The molybdopterin synthase sulfur carrier subunit from Pseudomonadota presents a chemically mixed site, in which aromatic and aliphatic side chains lie among polar groups on strands, loops and a helical segment. A binder must cover the nonpolar surface while compensating any polar group that it deprives of water. The ranked variants below pose this problem for a 94-residue minibinder.

Target sequence: MMAVNVYLWASLRKFTNDKDILKIEATTIGELVSVLRRDFPGLKPFLDSGISFAINGELSNPNSNETIPDEAEIYIMQKLKGG

Starting binder sequence: PLLKPMGPGPERSVFSFDKDGVHVVVEILLFRLGGEPAAFVAVELLAEDEPEPLFVNVYIDQDGVQMIEPPNVPEKYRAALAEAIERAIRRLAQ

This is the structural model for those sequences.
């Protein structure tokens, strides 16, 4: 199983003991979110209210079934609201 | 266009400075949205007399600054935040 490099944006790092890079074994977005929710319970409110993904430099709103490319670099950040 | 063309992957940079008694750390992530370059900018503002930093998120695209959250910050941070955004734009345009 290939691990993906997950980078946490700025303010989310306090919920991962200030780690800015996580190596997570996941094949799909849904699996990635499940691991984050399991291993970092402080992230649950942000995961539930919504987060943004930049996958290999492309910001998108992938569904949970989408496959993560091998060796992908994924940035996770809080959703930004208008206003 | 305001933002430089991107390479194949995300581009991240970090810099810091001090202004008006505020220590500022700026983190820039340049990415693509619908094929067009855009940037998230995280600004950490730590004033000497505060125990905790203030975090401000900024979204920038080819049309300029599209979002600042929170949209209003205490006066002590305003000059430092403005400088952070200006420096981020300058770097994004290189």
């Amino acid at each position: 199983m290939m691990a993906v490099n997950v980078y946490l944006w700025a303010s989310l790092r306090k919920f991962t003991n200030d780690k800015d890079i996580l190596k997570i074994e996941a094949t799909t977005i849904g699996e990635l979110v499940s691991v984050l929710r399991r291993d970092f319970p402080g992230l649950k409110p942000f995961l539930d209210s919504g987060i943004s993904f930049a996958i290999n430099g492309e910001l998108s709103n992938p569904n949970s079934n989408e496959t993560i490319p091998d060796e992908a670099e994924i940035y996770i950040m809080q959703k930004l609201k208008g206003g | 266009p305001l933002l430089k063309p991107m390479g194949p992957g995300p581009e991240r940079s970090v810099f810091s400075f001090d202004k008006d008694g505020v220590h500022v750390v700026v983190e820039i992530l340049l990415f693509r949205l619908g094929g067009e370059p855009a940037a998230f900018v995280a600004v950490e503002l730590l004033a000497e007399d505060e125990p905790e930093p203030l975090f401000v998120n900024v979204y920038i695209d080819q049309d300029g600054v599209q979002m600042i959250e929170p949209p209003n910050v205490p006066e002590k941070y305003r000059a430092a935040l403005a400088e952070a955004i200006e420096r981020a734009i300058r770097r994004l345009a290189q």

All complexes are modeled, and every binding outcome is a prediction drawn from them rather than a measurement. Each design is made from, and compared with, the best one so far, termed the incumbent.

## Design 1: position 57

Asn57Tyr replaces a small amide on binder strand 4 with a phenol ring. The starting binder cannot be placed reliably on the target, so none of its residues has assignable contacts. The substitution is predicted to be neutral and is not kept. The variant's placement is also uncertain.

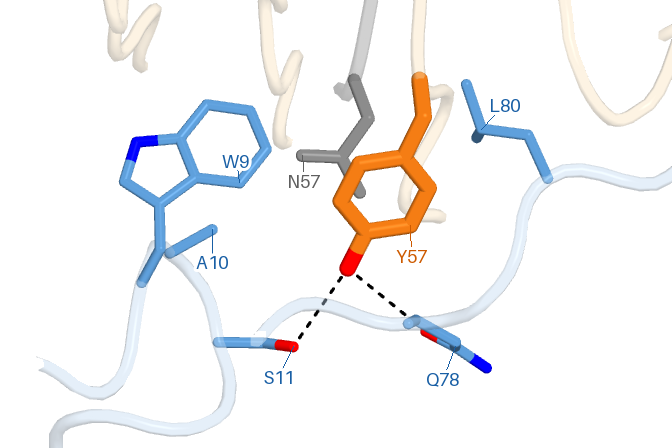
Asn57Tyr, with the old side chain in gray, the new one in orange, and target Trp9, Ala10, Ser11, Gln78 and Leu80 in blue. Only one of the repeated predictions is pictured each time, with dashes for its possible hydrogen bonds; some don't hold up in repeat predictions, and the text doesn't count them.

## Design 2: positions 31, 32 and 67

Phe31Trp/Arg32Ser/Met67Arg enlarges a ring and removes a positive charge on binder strand 2, while adding one on strand 5. Together the substitutions are predicted to be deleterious. Without a dependable complex for either binder, the loss has no structural explanation.

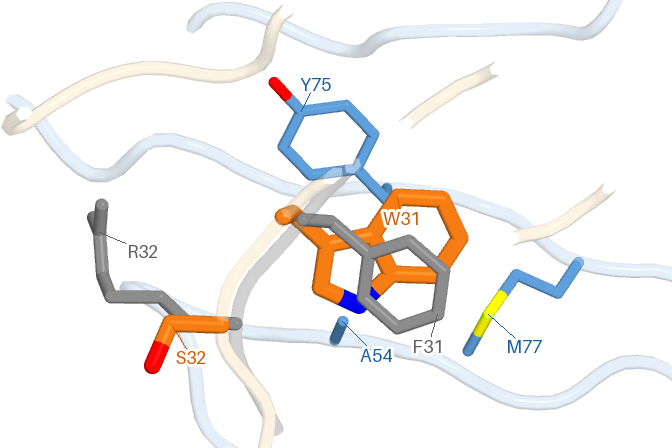
Arg32Ser and Phe31Trp with target Ala54, Tyr75 and Met77, the old binder overlaid on the new pose.

## Design 3: positions 10, 12 and 29

Pro10Tyr/Arg12Val/Leu29Tyr puts tyrosines in a binder loop and on strand 2, and trades a strand 1 arginine for a small branched residue. The predicted effect is neutral. The added aromatic surface yields no defined binding mode, and the start remains the incumbent.

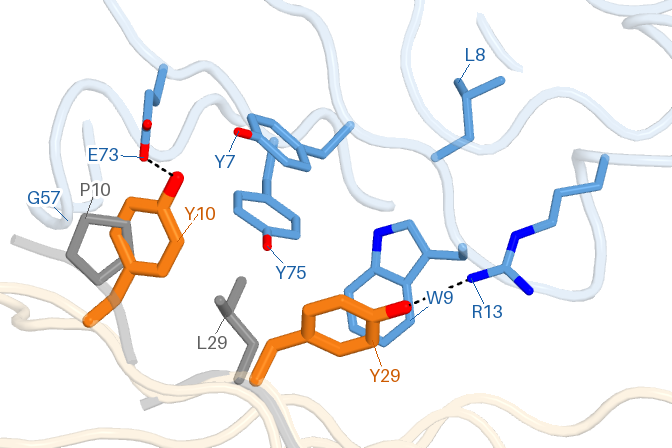
Pro10Tyr and Leu29Tyr with target residues including Trp9, Gly57, Glu73 and Tyr75.

## Design 4: positions 28, 32 and 35

Ile28His/Arg32Glu/Gly35Asn introduces a polar ring and reverses a charge on binder strand 2, and replaces a flexible loop glycine. This combination is predicted to be deleterious. The complex stays unresolved, so an effect on the binder's fold cannot be distinguished from one at the interface.

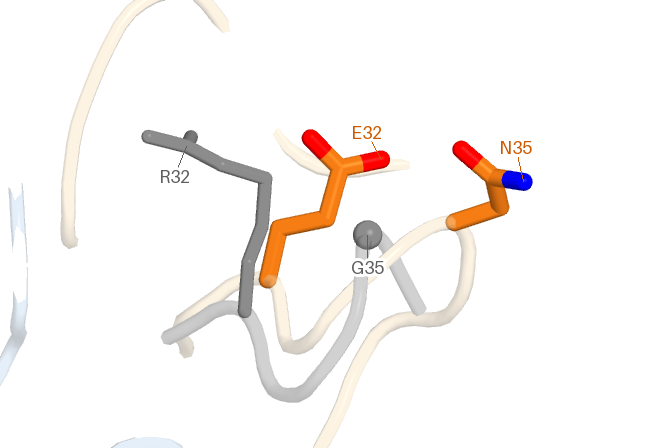
Arg32Glu and Gly35Asn, the old binder overlaid on the new pose, with no target residue near enough to draw.

## Design 5: positions 32 and 40

Arg32Glu/Phe40Val pairs the same charge reversal with a smaller hydrophobic residue on binder strand 3. The pair is predicted to be deleterious, again without a reliable placement. Every design that replaces Arg32 fares worse, which hints that arginine is useful there, although none changes it alone.

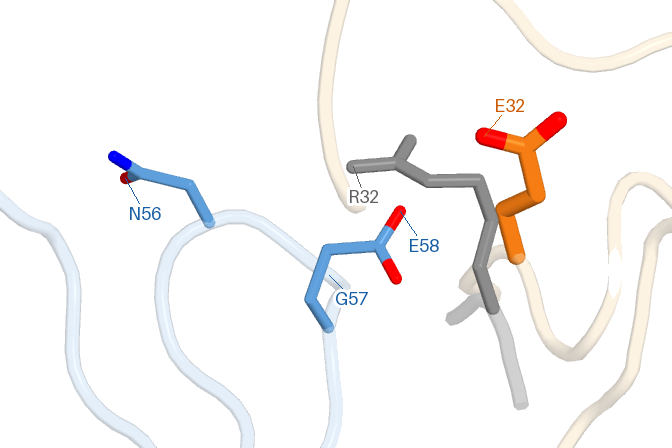
Arg32Glu with target Asn56, Gly57 and Glu58.

## Design 6: positions 27, 29 and 40

Glu27Gln/Leu29Tyr/Phe40Met removes a charge and adds a ring on binder strand 2, and exchanges the strand 3 phenylalanine for a flexible thioether. In the prediction these changes are neutral. No contacts can be trusted, and the starting sequence is retained.

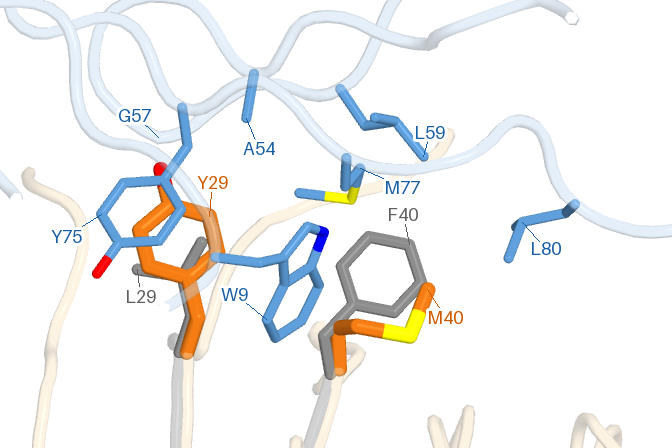
Leu29Tyr and Phe40Met with target residues including Trp9, Tyr75, Met77 and Leu80.

## Design 7: positions 29, 33 and 40

Leu29Met/Leu33Asp/Phe40Met alters three hydrophobic residues on binder strands 2 and 3, whose original partners are unknown. The set is predicted to be beneficial, and this design becomes the incumbent.

An interface can now be described. Binder Met29 rests against target Tyr75, Asp33 against target Leu59, and Met40 against target Met77 and Leu80. Pliable methionines may fit this nonpolar surface well, but no single substitution can be credited, and Phe40Met also appears in the neutral design 6.

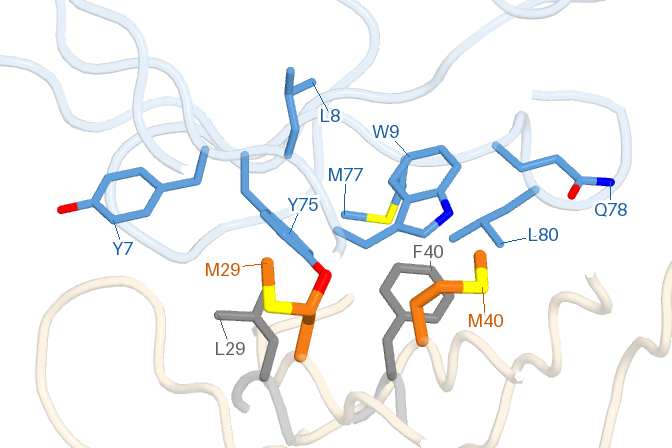
Phe40Met and Leu29Met with target residues including Trp9, Tyr75, Met77 and Leu80.

## Design 8: position 40

Met40Tyr places a ring where the binder's methionine meets target Met77 and Leu80. It is predicted to be neutral, so Met40 stays. The tyrosine keeps those partners, reaches target Trp9 and hydrogen-bonds to the backbone of target Gln78, while binder Met67 gains contact with target Lys81. The new bond may only repay the cost of desolvating the hydroxyl.

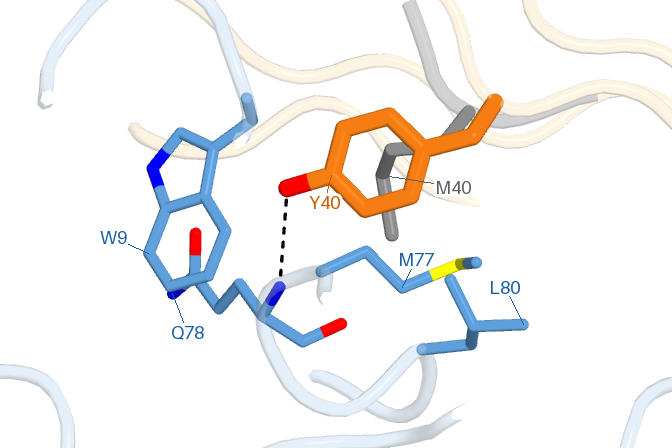
Met40Tyr with target Trp9, Met77, Gln78 and Leu80.

## Design 9: position 40

Met40Val shortens the same side chain over target Met77 and Leu80. This too is predicted to be neutral and is not adopted. Valine touches target Trp9 and Leu80, and binder Met67 again reaches Lys81, but binder Phe31 and Glu69 lose target Ala54 and Gln78, respectively. In this background, position 40 appears to tolerate largely nonpolar residues of quite different sizes.

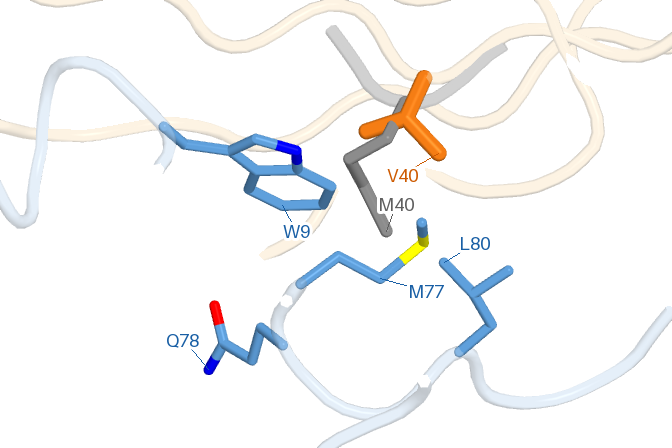
Met40Val with target Trp9, Met77, Gln78 and Leu80.

## Design 10: position 57

Asn57His replaces the binder amide that hydrogen-bonds to target Gln78. With a neutral predicted outcome, the incumbent stands. Histidine lies against Gln78 without that bond, binder Met40 gains target Trp9, and binder Glu69 loses its contact with Gln78. These small exchanges plausibly cancel.

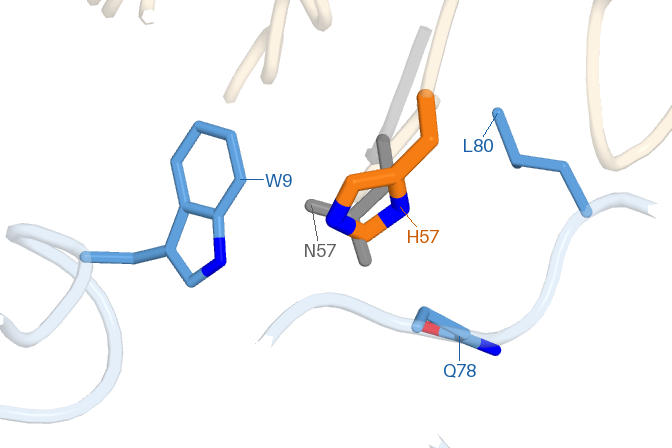
Asn57His with target Trp9, Gln78 and Leu80.

## Design 11: position 27

Glu27Asp removes a methylene from the strand 2 acid that forms a salt bridge with target Arg13. The shortening is predicted to be neutral, and glutamate is retained. Aspartate instead hydrogen-bonds to the backbone of target Ala10, while binder Met29 extends to target Leu8 and Trp9, which may compensate for the missing bridge.

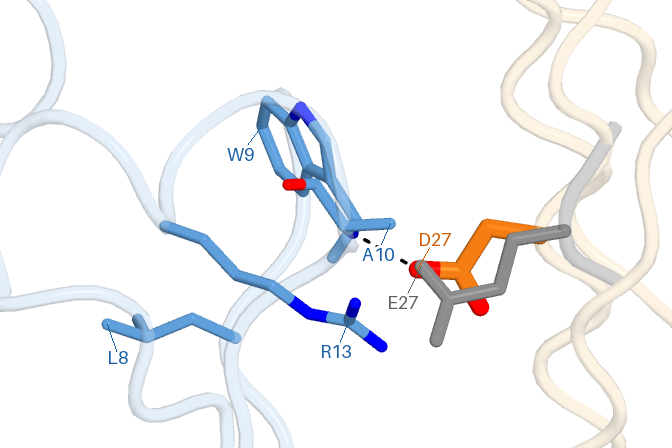
Glu27Asp with target Leu8, Trp9, Ala10 and Arg13.

## Design 12: positions 29 and 43

Met29Leu/Val43Ile restores leucine where the binder touches target Tyr75, and enlarges a strand 3 residue with no persistent target contact. The pair is predicted to be neutral and is not carried forward. Leu29 keeps the Tyr75 contact, now shared by binder Arg12, and Ile43 finds no lasting partner. Leucine and methionine seem roughly interchangeable here.

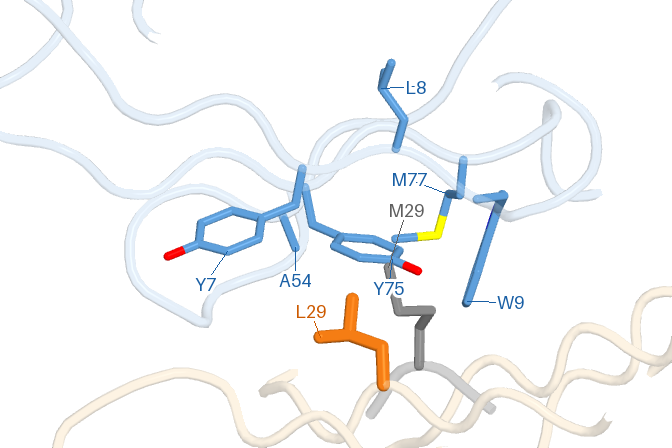
Met29Leu with target residues including Trp9, Ala54, Tyr75 and Met77.

## Design 13: position 42

Ala42Glu extends a carboxylate from binder strand 3, where alanine makes no consistent contact with the target. The substitution is predicted to be strongly beneficial and enters the incumbent.

Glu42 lies against target Trp9 and Ser11, hydrogen-bonding to the backbone of Ala10 and Ser11 and to the Ser11 side chain. Binder Met29 and Met40 also gain contact with Trp9. Target Ala10 and Ser11 begin a helical segment, where backbone NH groups typically lack partners and the helix dipole favors a negative charge. The glutamate probably caps this helix end, which alanine can neither reach nor bond to. Because the substitution is made alone, the gain can be assigned to it.

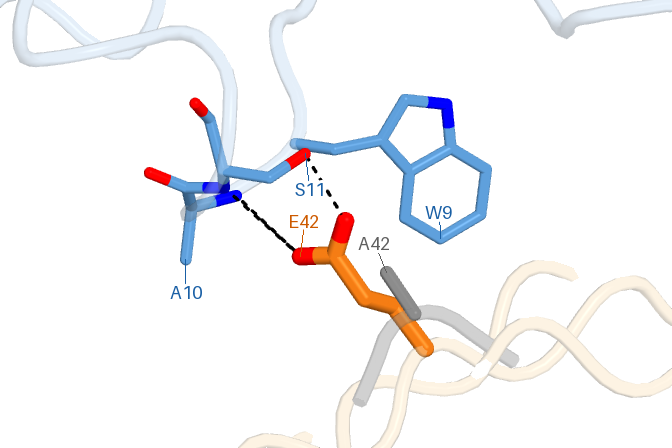
Ala42Glu with target Trp9, Ala10 and Ser11.

## Design 14: positions 29 and 69

Met29Leu/Glu69Ser changes the methionine lying on target Trp9 and Tyr75, along with a strand 5 glutamate that now has no stable target contact. A strongly beneficial effect is predicted, and both substitutions are carried forward.

Leu29 retains both aromatic partners, and Ser69 hydrogen-bonds to target Gln78. The gain comes despite the loss of binder Arg12's salt bridge to target Asp20 and of binder Phe31's contact with target Ala54. Serine may help by replacing an unpartnered charge with a short hydroxyl suited to the glutamine amide. The neutral result for Met29Leu in design 12 fits this reading, but the background differs and neither substitution is isolated.

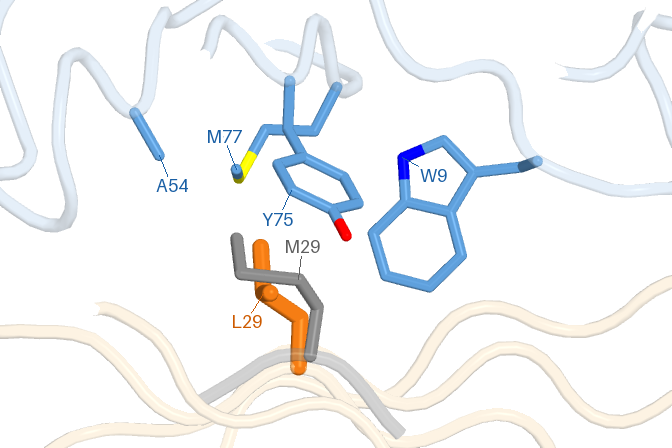
Met29Leu with target Trp9, Ala54, Tyr75 and Met77.

## Design 15: positions 27, 31 and 67

Glu27Tyr/Phe31Asp/Met67Ile alters binder strands 2 and 5. Glu27 touches target Trp9 and pairs with Arg13, Phe31 covers target Gly57, Leu59 and Met77, and Met67 lies on target Gln78 and Leu80. The combination is predicted to be strongly deleterious, and the binder can no longer be positioned with confidence. A carboxylate facing the nonpolar patch beneath Phe31 is a likely cause, though the lost salt bridge and the branched residue at 67 may contribute.

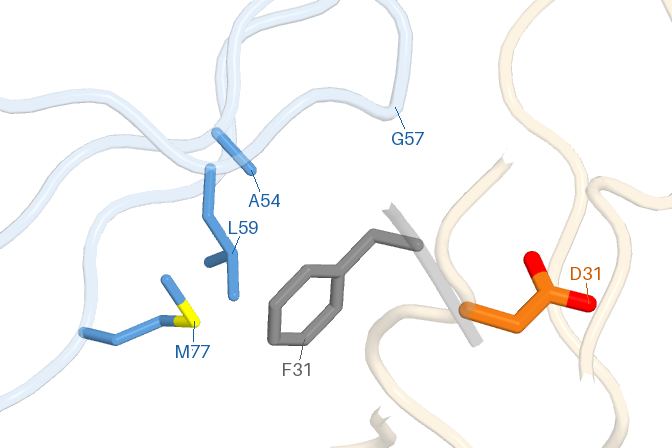
Phe31Asp with target Ala54, Gly57, Leu59 and Met77.

## Design 16: positions 10, 59 and 67

Pro10Tyr/Tyr59Leu/Met67Leu replaces a loop proline touching target Gly57, a strand 4 tyrosine touching target Leu80, and the methionine beside target Gln78 and Leu80. These changes are predicted to be deleterious.

Binder Tyr10 reaches target Glu73 and Tyr75, and binder Leu59 still meets Leu80, but Leu67 makes no lasting contact. Binder Arg12, Phe31 and Ile68 gain interactions with target Tyr75, Leu80 and Gln78, respectively. However, binder Glu42 loses its packing against Ser11, and Asn57 its hydrogen bond to Gln78. The new contacts apparently fail to make up for those disturbed.

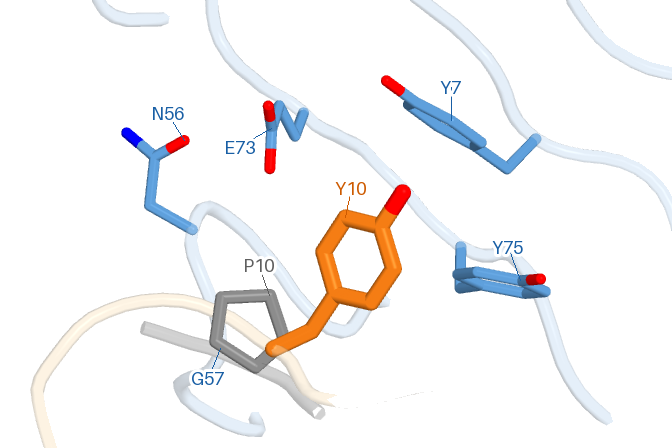
Pro10Tyr with target Tyr7, Asn56, Gly57, Glu73 and Tyr75.

## Design 17: positions 33, 35 and 69

Asp33Phe/Gly35Arg/Ser69Gln enlarges three binder residues: the aspartate against target Leu59, a loop glycine grazing target Glu58, and the serine bonded to target Gln78. The predicted outcome is deleterious, leaving the incumbent in place.

Phe33 keeps the Leu59 contact, Arg35 has no regular partner, and Gln69 only brushes Gln78, which also loses binder Asn57 and Met67. Binder Met6 now meets target Gly57, and Arg32 forms a salt bridge with target Glu58. As in design 16, loosening around Gln78 may outweigh gains elsewhere.

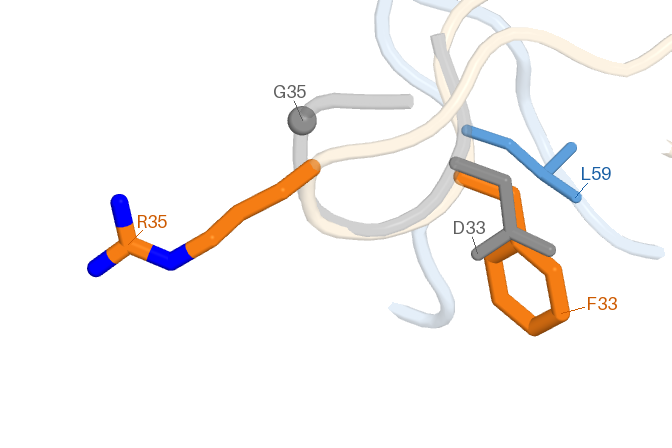
Asp33Phe and Gly35Arg with target Leu59.

## Design 18: positions 29, 31 and 55

Leu29His/Phe31His/Phe55Gln makes three hydrophobic binder residues polar. Leu29 sits on target Trp9 and Tyr75, Phe31 on target Gly57, Leu59 and Met77, and Phe55, from strand 4, on target Ala10 and Ser11. The set is predicted to be strongly deleterious, and no reliable complex remains. Polar side chains probably cost more to bury on these surfaces. Both strongly deleterious designs replace Phe31, which implicates that ring without isolating it.

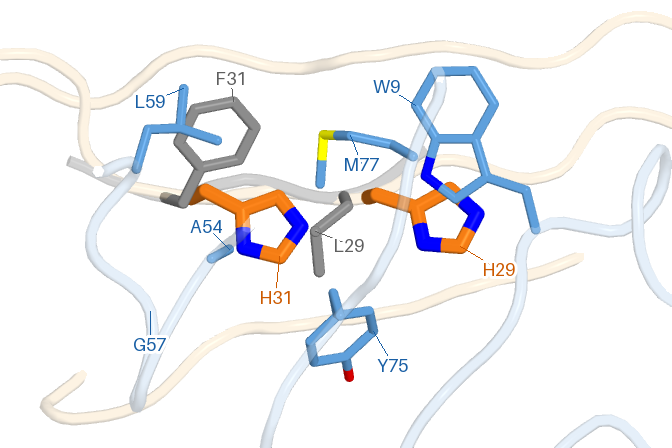
Phe31His and Leu29His with target residues including Trp9, Leu59, Tyr75 and Met77.

## What the target asks of a binder

Design 14 is the best of the series and is predicted to bind far better than the start. It carries Leu33Asp/Phe40Met/Ala42Glu/Glu69Ser, position 29 having returned to leucine.

Final binder sequence: PLLKPMGPGPERSVFSFDKDGVHVVVEILLFRDGGEPAAMVEVELLAEDEPEPLFVNVYIDQDGVQMISPPNVPEKYRAALAEAIERAIRRLAQ

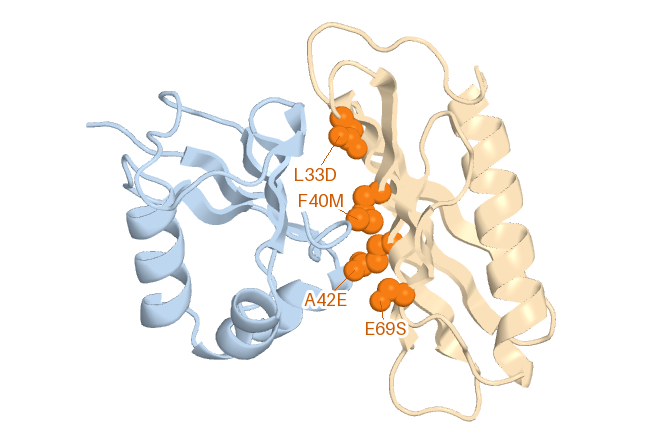
The final complex, with the target in pale blue, the binder in pale orange, and side chains that differ from the start as orange spheres.

The predictions favor a sheet with a nonpolar center and well-placed polar groups around it. At the center, binder position 29 suits leucine or methionine against target Trp9 and Tyr75, and Phe31 covers target Gly57, Leu59 and Met77. Position 40 accepts methionine, tyrosine or valine near target Leu80, and binder Phe55, Tyr59 and Met67 extend the packing. Alongside, the backbone of binder Arg32 hydrogen-bonds to that of target Gly57 and Leu59.

Among the polar groups, the best-supported preference is glutamate at binder position 42, facing the helix end at target Ala10 and Ser11. Either acid serves at position 27, near target Arg13. Serine at 69 is favored beside target Gln78, which Asn57 also engages, although the evidence for serine comes from combined substitutions.

The predictions disfavor designs that put charged or polar residues in the nonpolar center, replace Arg32, or pull Asn57 and Met67 together away from target Gln78, each a lesson drawn from several simultaneous changes. Added bulk or extra contact alone does not reliably improve predicted binding. What appears to matter is matching each side chain's length and chemistry to the target group it faces.